# Substitutions in a minibinder against inorganic pyrophosphatase

The target was a bacterial inorganic pyrophosphatase.

Target sequence: MHLVKTVLAASLFLSAAAQAHNVLDFPQPENNPQEFYAVTEIPTGGIIKYETDAKTGFIIADRFQSMPVAYPANYGSLTQSLAGDGDPLDVVFYTRAPMAPGTLIKLRAIGVLKMIDGGEKDDKIIAVPASKIDPTYDDIKNISDLPHIEQERLQAFFRVYKQLPDGRKKVELNGFNDADAAKQEIKQAWDAWKAKNPQ

Starting binder sequence: QPASESDLKADILILALQGYLKKDKDGIYYYNKDKNPDDIMDDDPDLRKKKEKIKDMLRGLKQALGIGPDDDDDLKVKIQ

A model of the two together, with the target as the first chain:
Amino acid sequence: MHLVKTVLAASLFLSAAAQAHNVLDFPQPENNPQEFYAVTEIPTGGIIKYETDAKTGFIIADRFQSMPVAYPANYGSLTQSLAGDGDPLDVVFYTRAPMAPGTLIKLRAIGVLKMIDGGEKDDKIIAVPASKIDPTYDDIKNISDLPHIEQERLQAFFRVYKQLPDGRKKVELNGFNDADAAKQEIKQAWDAWKAKNPQ
Amino acid sequence: QPASESDLKADILILALQGYLKKDKDGIYYYNKDKNPDDIMDDDPDLRKKKEKIKDMLRGLKQALGIGPDDDDDLKVKIQ
């Protein structure tokens, strides 16, 4: 009786551990929003709009960029986050090499791009790798520490990247807020996710 | 199917983040009359999807509160 209960409990435990998990549900670290996980969707220099399918967590090729511009950094989604219309919170992040789509990475926020697309808030978290992933960016604490031209490239990209077909409504950019503002948005998106997924 | 309590709580928070709800000093969420989901530009597949989802969240919330579909000013709710 004692041995049978132990074996059954181990079997149930193993079965639960073997179930497939959506990458968008990957747990955030205890120090979130100081550091946080995102899944990579679009590598820096990419023109294919890869998306994480919210139902399955697979990376799918949704479409190609309409404009002849490439992503100026990697692009992805924060795990365990709900923002906008219930989609994950978006992040743009710098690395020394393009990240493979579907790859989780621990990041540190340096700012947030304030954006309105079609009348809807569409803010982008701006991030760099956490120090233990790559210390190259350790001296960049806030968006203002990025070279000014990189700040301009980010804005230029998002201003135009959806501009075809001709006559599309323009994207409104309201500049950057600092790392503390970005962390507040990350926490808010995490709180919304936790409200939907209570313990 | 009616939305669960968890879904409604999440929808309130999401709608507030997107600016469709405001929160007063007593913690009551109420409709932001300066925003109308019908004003969402839908000349893009992503925006069409956002428009549908926001309209569905508002409709579900009004239904859960027993409020008519055109009675946005009556929308008031508190998360426990």
């Amino acid at each position: 009786m004692h041995l049978v209960k132990t074996v059954l409990a181990a079997s149930l435990f193993l079965s639960a551990a073997a179930q497939a998990h959506n990458v968008l549900d990957f747990p955030q670290p205890e120090n979130n929003p100081q550091e946080f996980y995102a899944v990579t969707e679009i590598p820096t220099g990419g023109i294919i709009k890869y998306e994480t399918d919210a139902k399955t967590g697979f990376i799918i090729a949704d479409r190609f960029q309409s404009m002849p511009v490439a992503y100026p950094a990697n692009y992805g989604s924060l795990t365990q986050s709900l923002a906008g219309d219930g989609d994950p919170l978006d992040v743009v992040f710098y690395t020394r090499a393009p990240m493979a789509p579907g790859t989780l990475i621990k990041l540190r926020a340096i700012g947030v791009l304030k954006m309105i697309d079609g009348g809807e808030k569409d803010d982008k978290i701006i991030a760099v790798p956490a120090s233990k992933i790559d210390p190259t960016y350790d001296d960049i604490k806030n968006i203002s520490d990025l070279p000014h031209i990189e700040q301009e490239r980010l804005q230029a990209f998002f201003r135009v990247y959806k501009q075809l077909p001709d006559g599309r409504k323009k994207v409104e950019l309201n500049g950057f807020n600092d790392a503390d503002a970005a962390k507040q948005e990350i926490k808010q998106a995490w709180d919304a996710w936790k409200a939907k997924n209570p313990q | 199917q009616p939305a669960s309590e968890s879904d409604l709580k999440a929808d309130i928070l999401i709608l507030a983040l997107q600016g469709y709800l405001k929160k007063d000093k007593d913690g009551i969420y109420y409709y932001n009359k300066d925003k109308n989901p019908d004003d969402i530009m839908d000349d893009d597949p992503d925006l069409r999807k956002k428009k549908e989802k926001i309209k569905d969240m508002l409709r579900g919330l009004k239904q859960a509160l027993g409020i008519g579909p055109d009675d946005d000013d009556d929308l008031k709710v508190k998360i426990q």

All structures and binding outcomes described here were predicted by computation, and none was measured in an assay.

## Helix 1 and the target surface beneath it

Step 1. D7Q yielded a binder predicted to grip the target about as firmly as the starting design. In the binder's first helix, Asp7 only grazed target Lys196, whereas Gln7 rested against it. The closer contact, which came with the removal of a negative charge near that lysine, brought no evident benefit. The starting design remained the baseline.

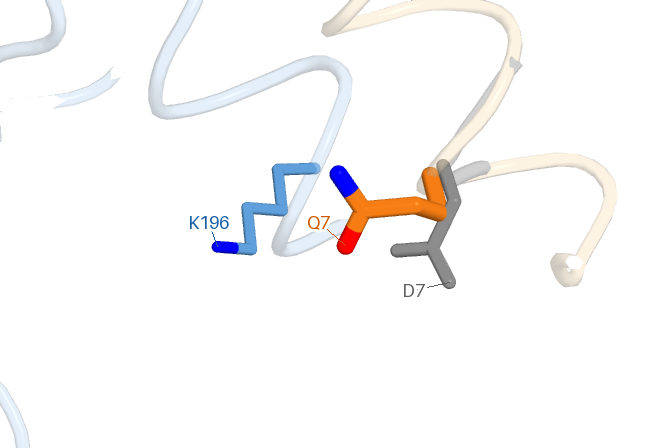
D7Q beside target Lys196, with the old side chain in gray, the new one in orange and the target in blue. Here and below, any dashes link polar atoms that lie close in one sampled model; the text goes by what most predictions agree on, which may be fewer bonds.

Step 2. The predicted outcome of I14T, L17V and K50R together was a large loss of binding. In the baseline, binder Ile14 lay across target Leu82, Gly84, Asp85 and Gly86, and binder Leu17 touched target Gln188. Binder Lys50 leaned on target Asp85 and formed a salt bridge with target Asp122. The variant could not be placed reliably on the target. Shrinking two hydrophobic side chains may have undermined the seating of helix 1, but no substitution was isolated, and the set was dropped.

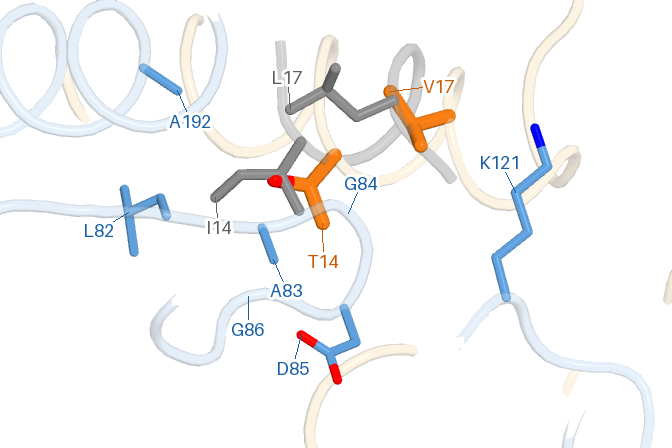
I14T and L17V near target residues Leu82 to Gly86, Lys121 and Ala192.

Step 3. With A10D in place, computed binding was far weaker than for the baseline. Binder Ala10 had fitted against Ala195 and Lys196 on a target helix, and the variant had no dependable bound arrangement. A larger, charged side chain was probably hard to accommodate where a methyl group had sat, even with a lysine nearby. The alanine stayed.

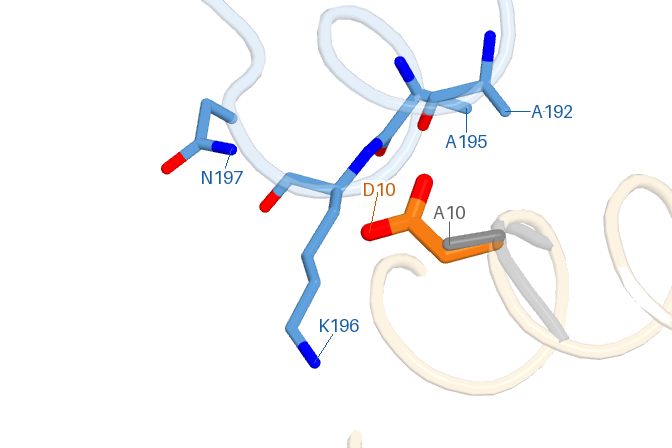
A10D laid onto the earlier design's pose, with target Ala192, Ala195, Lys196 and Asn197.

Step 4. Once edited by L17M, the binder was predicted to bind more strongly. Binder Met17 kept the leucine's contact with target Gln188 and also reached target Ala83. Its longer, unbranched side chain seemed better able to span the space between the target's helix and the neighbouring loop. L17M was carried into the new baseline.

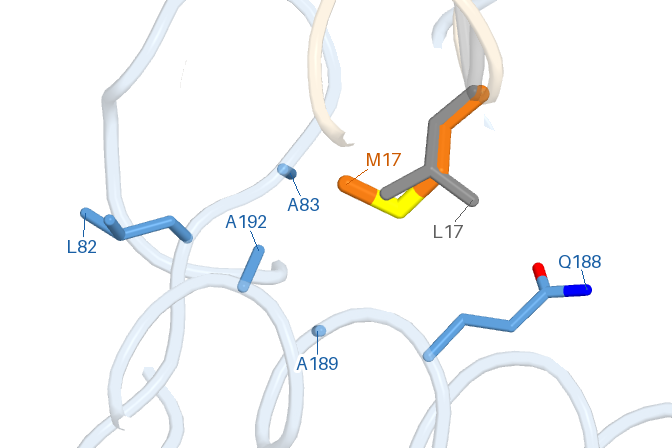
L17M among target Leu82, Ala83, Gln188, Ala189 and Ala192.

Step 5. L13I was a loss for predicted binding. Leucine and isoleucine at binder position 13 both sat against target Ala192, so the contacts did not explain the difference. Isoleucine branches closer to the backbone, which may have suited this helical site less well. The leucine was retained.

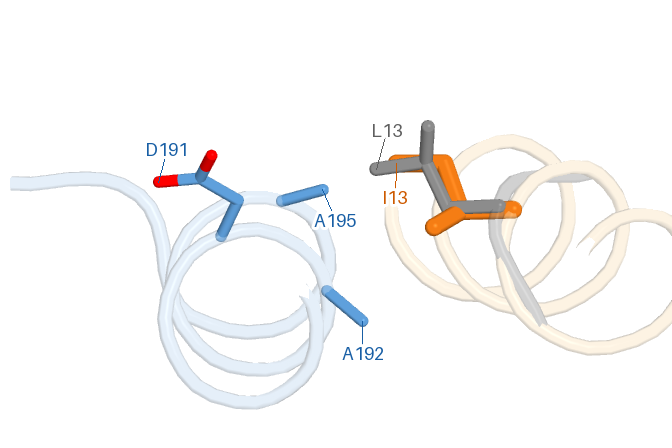
L13I opposite target Asp191, Ala192 and Ala195.

## The two helices around the target's Gly84 loop

Step 6. K53F produced a binder expected to hold the target less firmly than the baseline did. In the binder's second helix, Lys53 had formed a salt bridge with target Asp87, while Phe53 lay against target Asp85 and Gly86. Other contacts shifted too, and binder Asp44 lost its salt bridge to target Lys162. An aromatic ring was probably a poor exchange for a positive charge beside this acidic loop, and it was not kept.

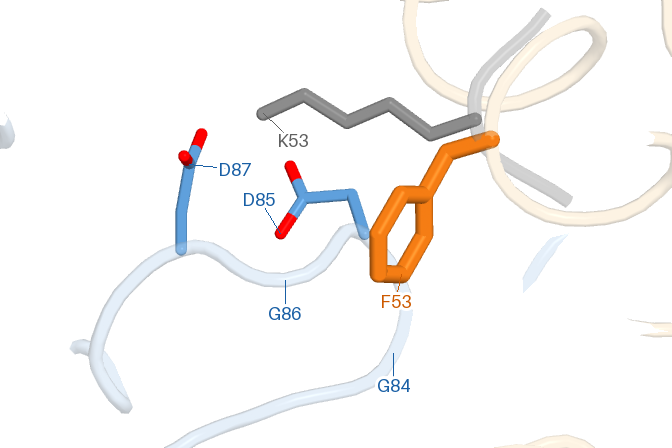
K53F alongside target Gly84, Asp85, Gly86 and Asp87.

Step 7. The computed outcome of I54T was a gain in binding. Binder Ile54 had only brushed target Gly84 and Glu120, and Thr54 made just a faint contact with the latter. Elsewhere, binder Gln18 traded its hydrogen bond with target Glu120 for one to the backbone of target Gly84, and binder Lys35 gained one to the backbone of target Gly119. The smaller, polar threonine may therefore have helped indirectly, by letting other residues settle. I54T joined the baseline.

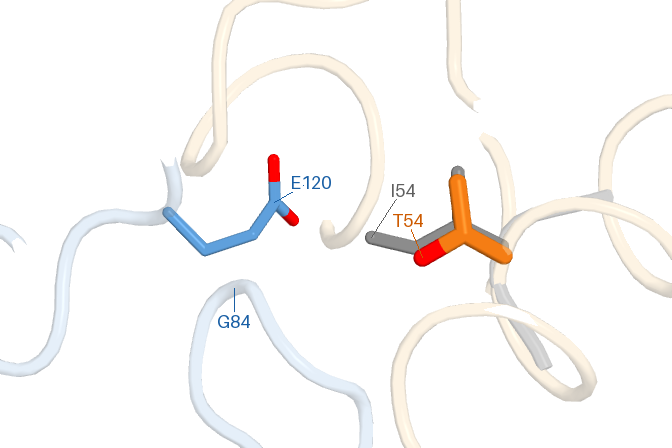
I54T near target Gly84 and Glu120.

Step 8. With L13W in place, modelled binding was much weaker than for the baseline. Binder Trp13 still touched target Ala192 but also spread onto target Leu82, Ala83 and Gly84. Meanwhile, binder Met17 lost target Ala83 and Gln188, and binder Ala10 lost target Ala195. The bulky ring appeared to make its contacts at the expense of its neighbours, and the substitution was discarded.

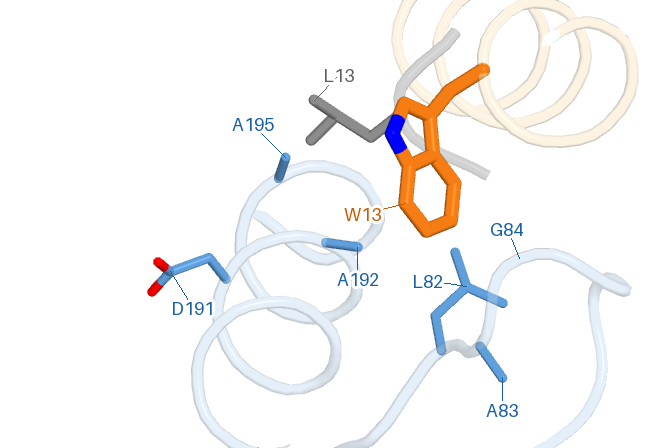
L13W with target Leu82 to Gly84, Asp191, Ala192 and Ala195.

## The binder's loop residues and flanking helices

Step 9. When K35N, M41F and K53R were introduced, the binder was expected to bind less strongly. Binder Lys35 had held target Glu120 by a salt bridge and the backbone of target Gly119 by a hydrogen bond, but Asn35 made no lasting contact. Binder Phe41 kept the backbone hydrogen bond to target Gly118, and binder Arg53 kept the salt bridge to target Asp87. Binder Asp43, however, parted from target Arg168. The lost charge pairs were a plausible cause, though the three substitutions could not be separated. None was kept.

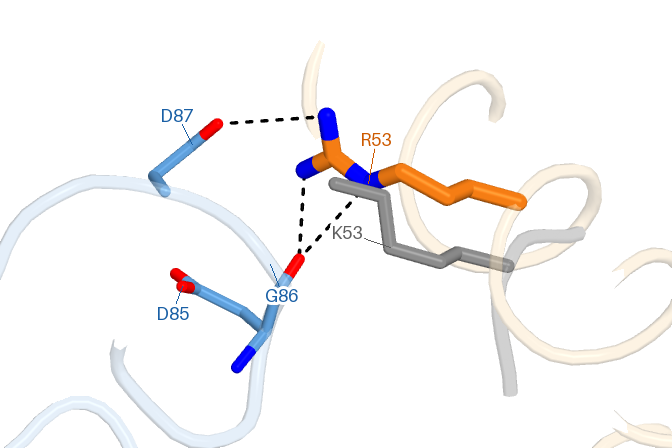
K53R beside target Asp85, Gly86 and Asp87.

Step 10. The combination of S6A, Y20F and M41Q was a large loss for computed binding. Binder Ala6 still touched target Lys196 and Pro198, and binder Gln41 preserved the backbone bond to target Gly118. Binder Phe20 stayed against target Glu120 but, lacking the tyrosine hydroxyl, no longer hydrogen-bonded to it. Binder Met17 and Gln18 also lost hydrogen bonds to target Lys121 and Gly84, respectively. A weakened polar network may have been responsible, although Y20F was never tried alone. The baseline was unchanged.

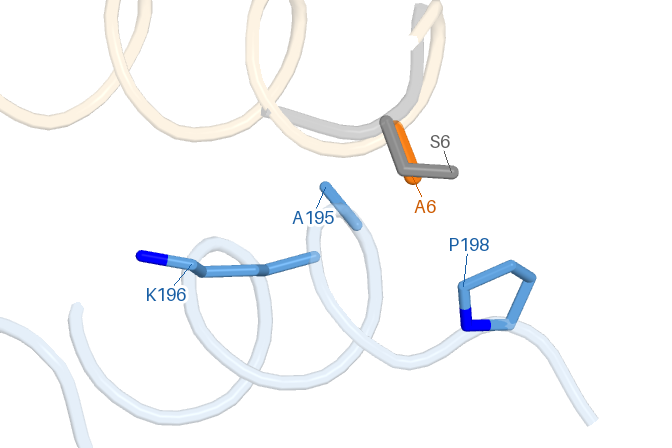
S6A near target Ala195, Lys196 and Pro198.

## Helix 2 and the target's acidic residues

Step 11. L47R, K49R and G60A yielded a binder predicted to grip the target more firmly than the baseline. Binder Arg47 lay against target Asp117 and Gly118, as the leucine had, and added a salt bridge to that aspartate and a hydrogen bond to the backbone of target Lys169. Binder Arg49 paired with target Asp87, where the lysine had found no steady partner. Binder position 60 made no persistent contact before or after, while binder Thr54 gained a hydrogen bond to target Glu120. Long, positive side chains plausibly suited this acidic surface, but the credit belonged to the set. All three entered the baseline.

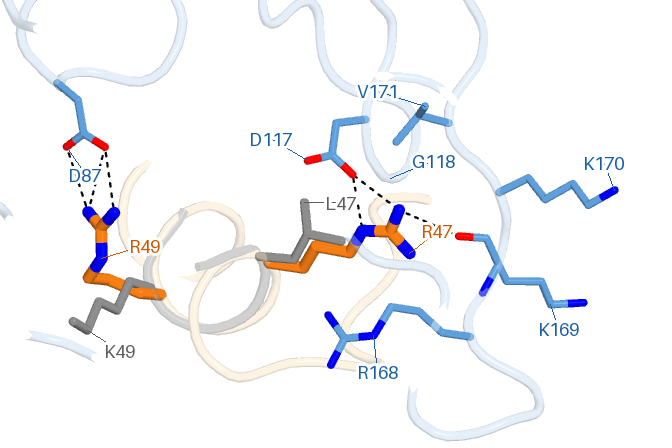
L47R and K49R with target Asp87, Asp117, Gly118 and Arg168 to Val171.

Step 12. The modelled outcome of K50I was no real change in binding. Binder Ile50 remained against target Asp85 but gave up the lysine's salt bridges to target Asp85 and Asp122. Those bridges may have contributed little overall, since pairing charges also costs them some of their contact with water. The baseline kept its lysine.

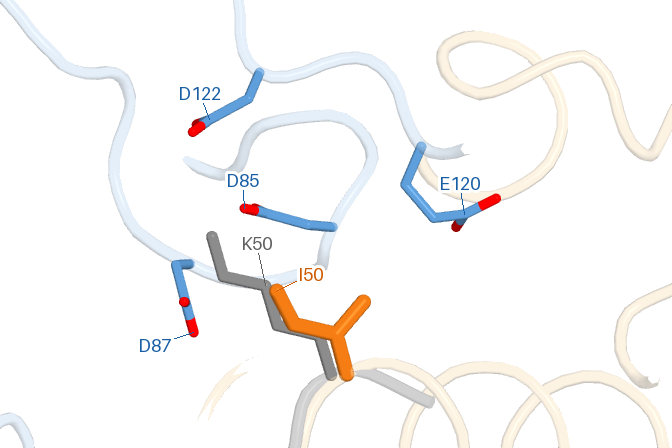
K50I among target Asp85, Asp87, Glu120 and Asp122.

## Helix and loop contacts along the target's loops

Step 13. With M17Y in place, predicted binding was weaker than for the baseline. Binder Met17 had nestled against target Ala83, Gln188 and Ala189. The tyrosine instead lay against target Gly84, Lys121 and Glu185, with hydrogen bonds to target Asp123 and Glu185. Binder Ala10 and Ile14 lost touch with target Ala195 and Gly86, respectively. The new polar bonds apparently did not repay the disturbed fit of helix 1, and the methionine stayed.

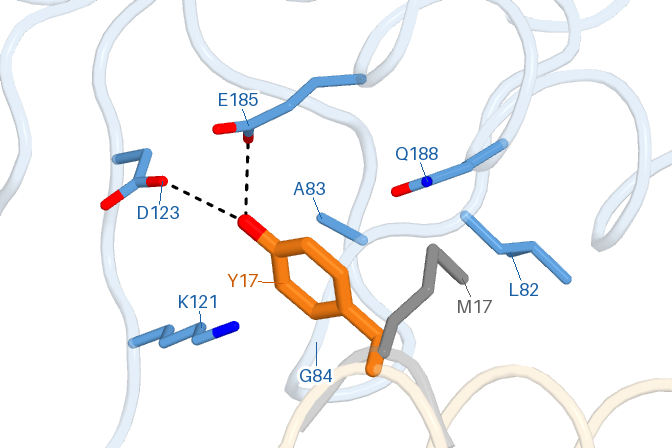
M17Y with target Ala83, Gly84, Lys121, Asp123, Glu185 and Gln188.

Step 14. After I14V, R47Y and R49K, the binder was computed to bind far less strongly. Binder Val14 touched only target Gly84, losing target Leu82 and Gly86. Binder Tyr47 hydrogen-bonded to target Asp117 but lacked the arginine's salt bridge and its bond to the backbone of target Lys169. Binder Lys49 no longer paired with target Asp87. Reduced hydrophobic cover and lost charge pairing could both have contributed, in unknown shares. The set was rejected.

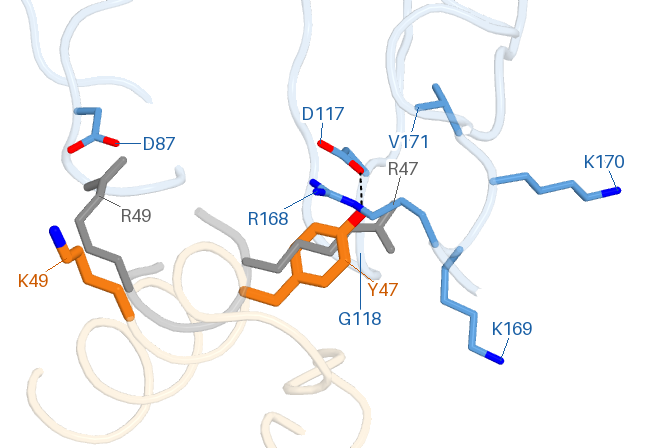
R47Y and R49K with target Asp87, Asp117, Gly118 and Arg168 to Val171.

Step 15. I14M was neutral for predicted binding. Binder Met14 kept contact with target Leu82 and Gly84 but not with target Gly86. Alongside steps 2 and 14, this hinted that the position favored a hydrophobic side chain long enough to reach target Leu82, although the shorter residues had only been tried in combinations. The isoleucine remained in the baseline.

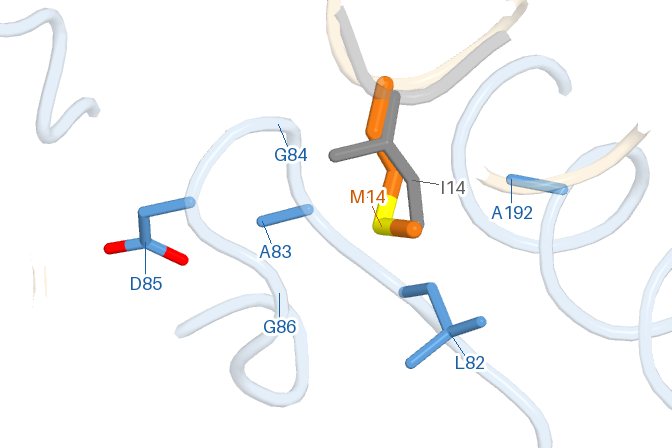
I14M beside target Leu82 to Gly86 and Ala192.

Step 16. M41S gave a binder expected to hold the target about as firmly as the baseline. Like the methionine, binder Ser41 touched target Gly118 and Lys169 and formed a backbone-to-backbone hydrogen bond with that glycine. The bond had also survived with phenylalanine and glutamine, suggesting that this position acted mainly through its main chain. The substitution was not adopted.

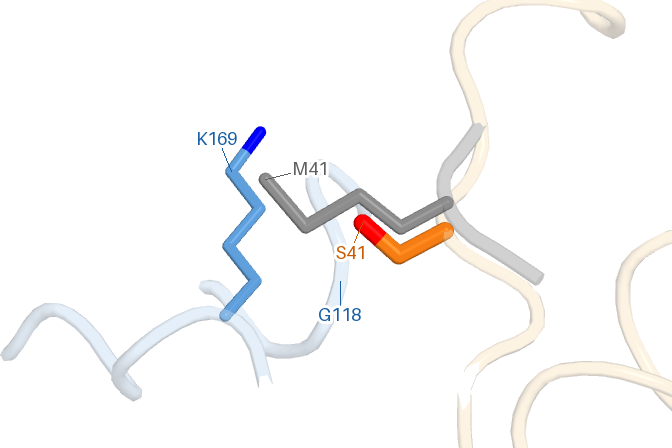
M41S next to target Gly118 and Lys169.

## The whole interface

The best design came from step 11 and carried L17M, L47R, K49R, I54T and G60A. It was predicted to bind far better than the starting design, with a confidently modelled interface.

Final binder sequence: QPASESDLKADILILAMQGYLKKDKDGIYYYNKDKNPDDIMDDDPDRRRKKEKTKDMLRALKQALGIGPDDDDDLKVKIQ

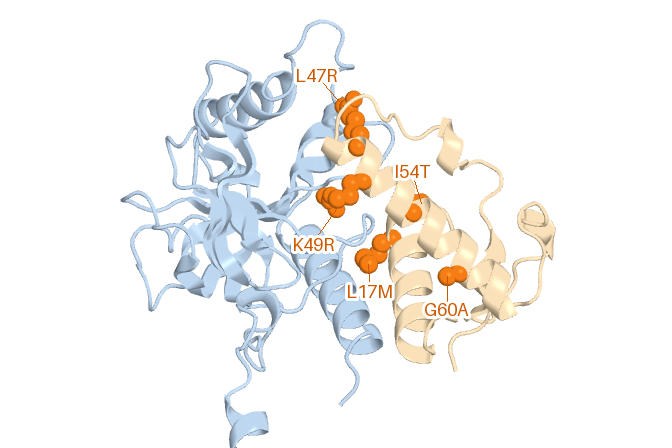
The final complex, with the target in pale blue, the binder in pale orange and the side chains that differ from the start as orange spheres.

On the binder's first helix, the predictions favored a closely fitted hydrophobic face: a small Ala10, leucine at position 13, isoleucine or methionine at 14, and a flexible Met17 between the target's loop and helix. Around target Glu120, they favored polar partners, supplied by binder Gln18, Tyr20, Lys35 and Thr54. On the second helix, they favored positive side chains at 47, 49 and 53, facing target Asp117 and Asp87. The evidence for binder positions 20, 35, 47 and 49 came only from combined substitutions, while positions 7, 41 and 50 each tolerated a change.

The predictions argued against aspartate at binder position 10, isoleucine at 13, and aromatic rings at 13, 17 or 53, where new contacts came at the cost of existing ones.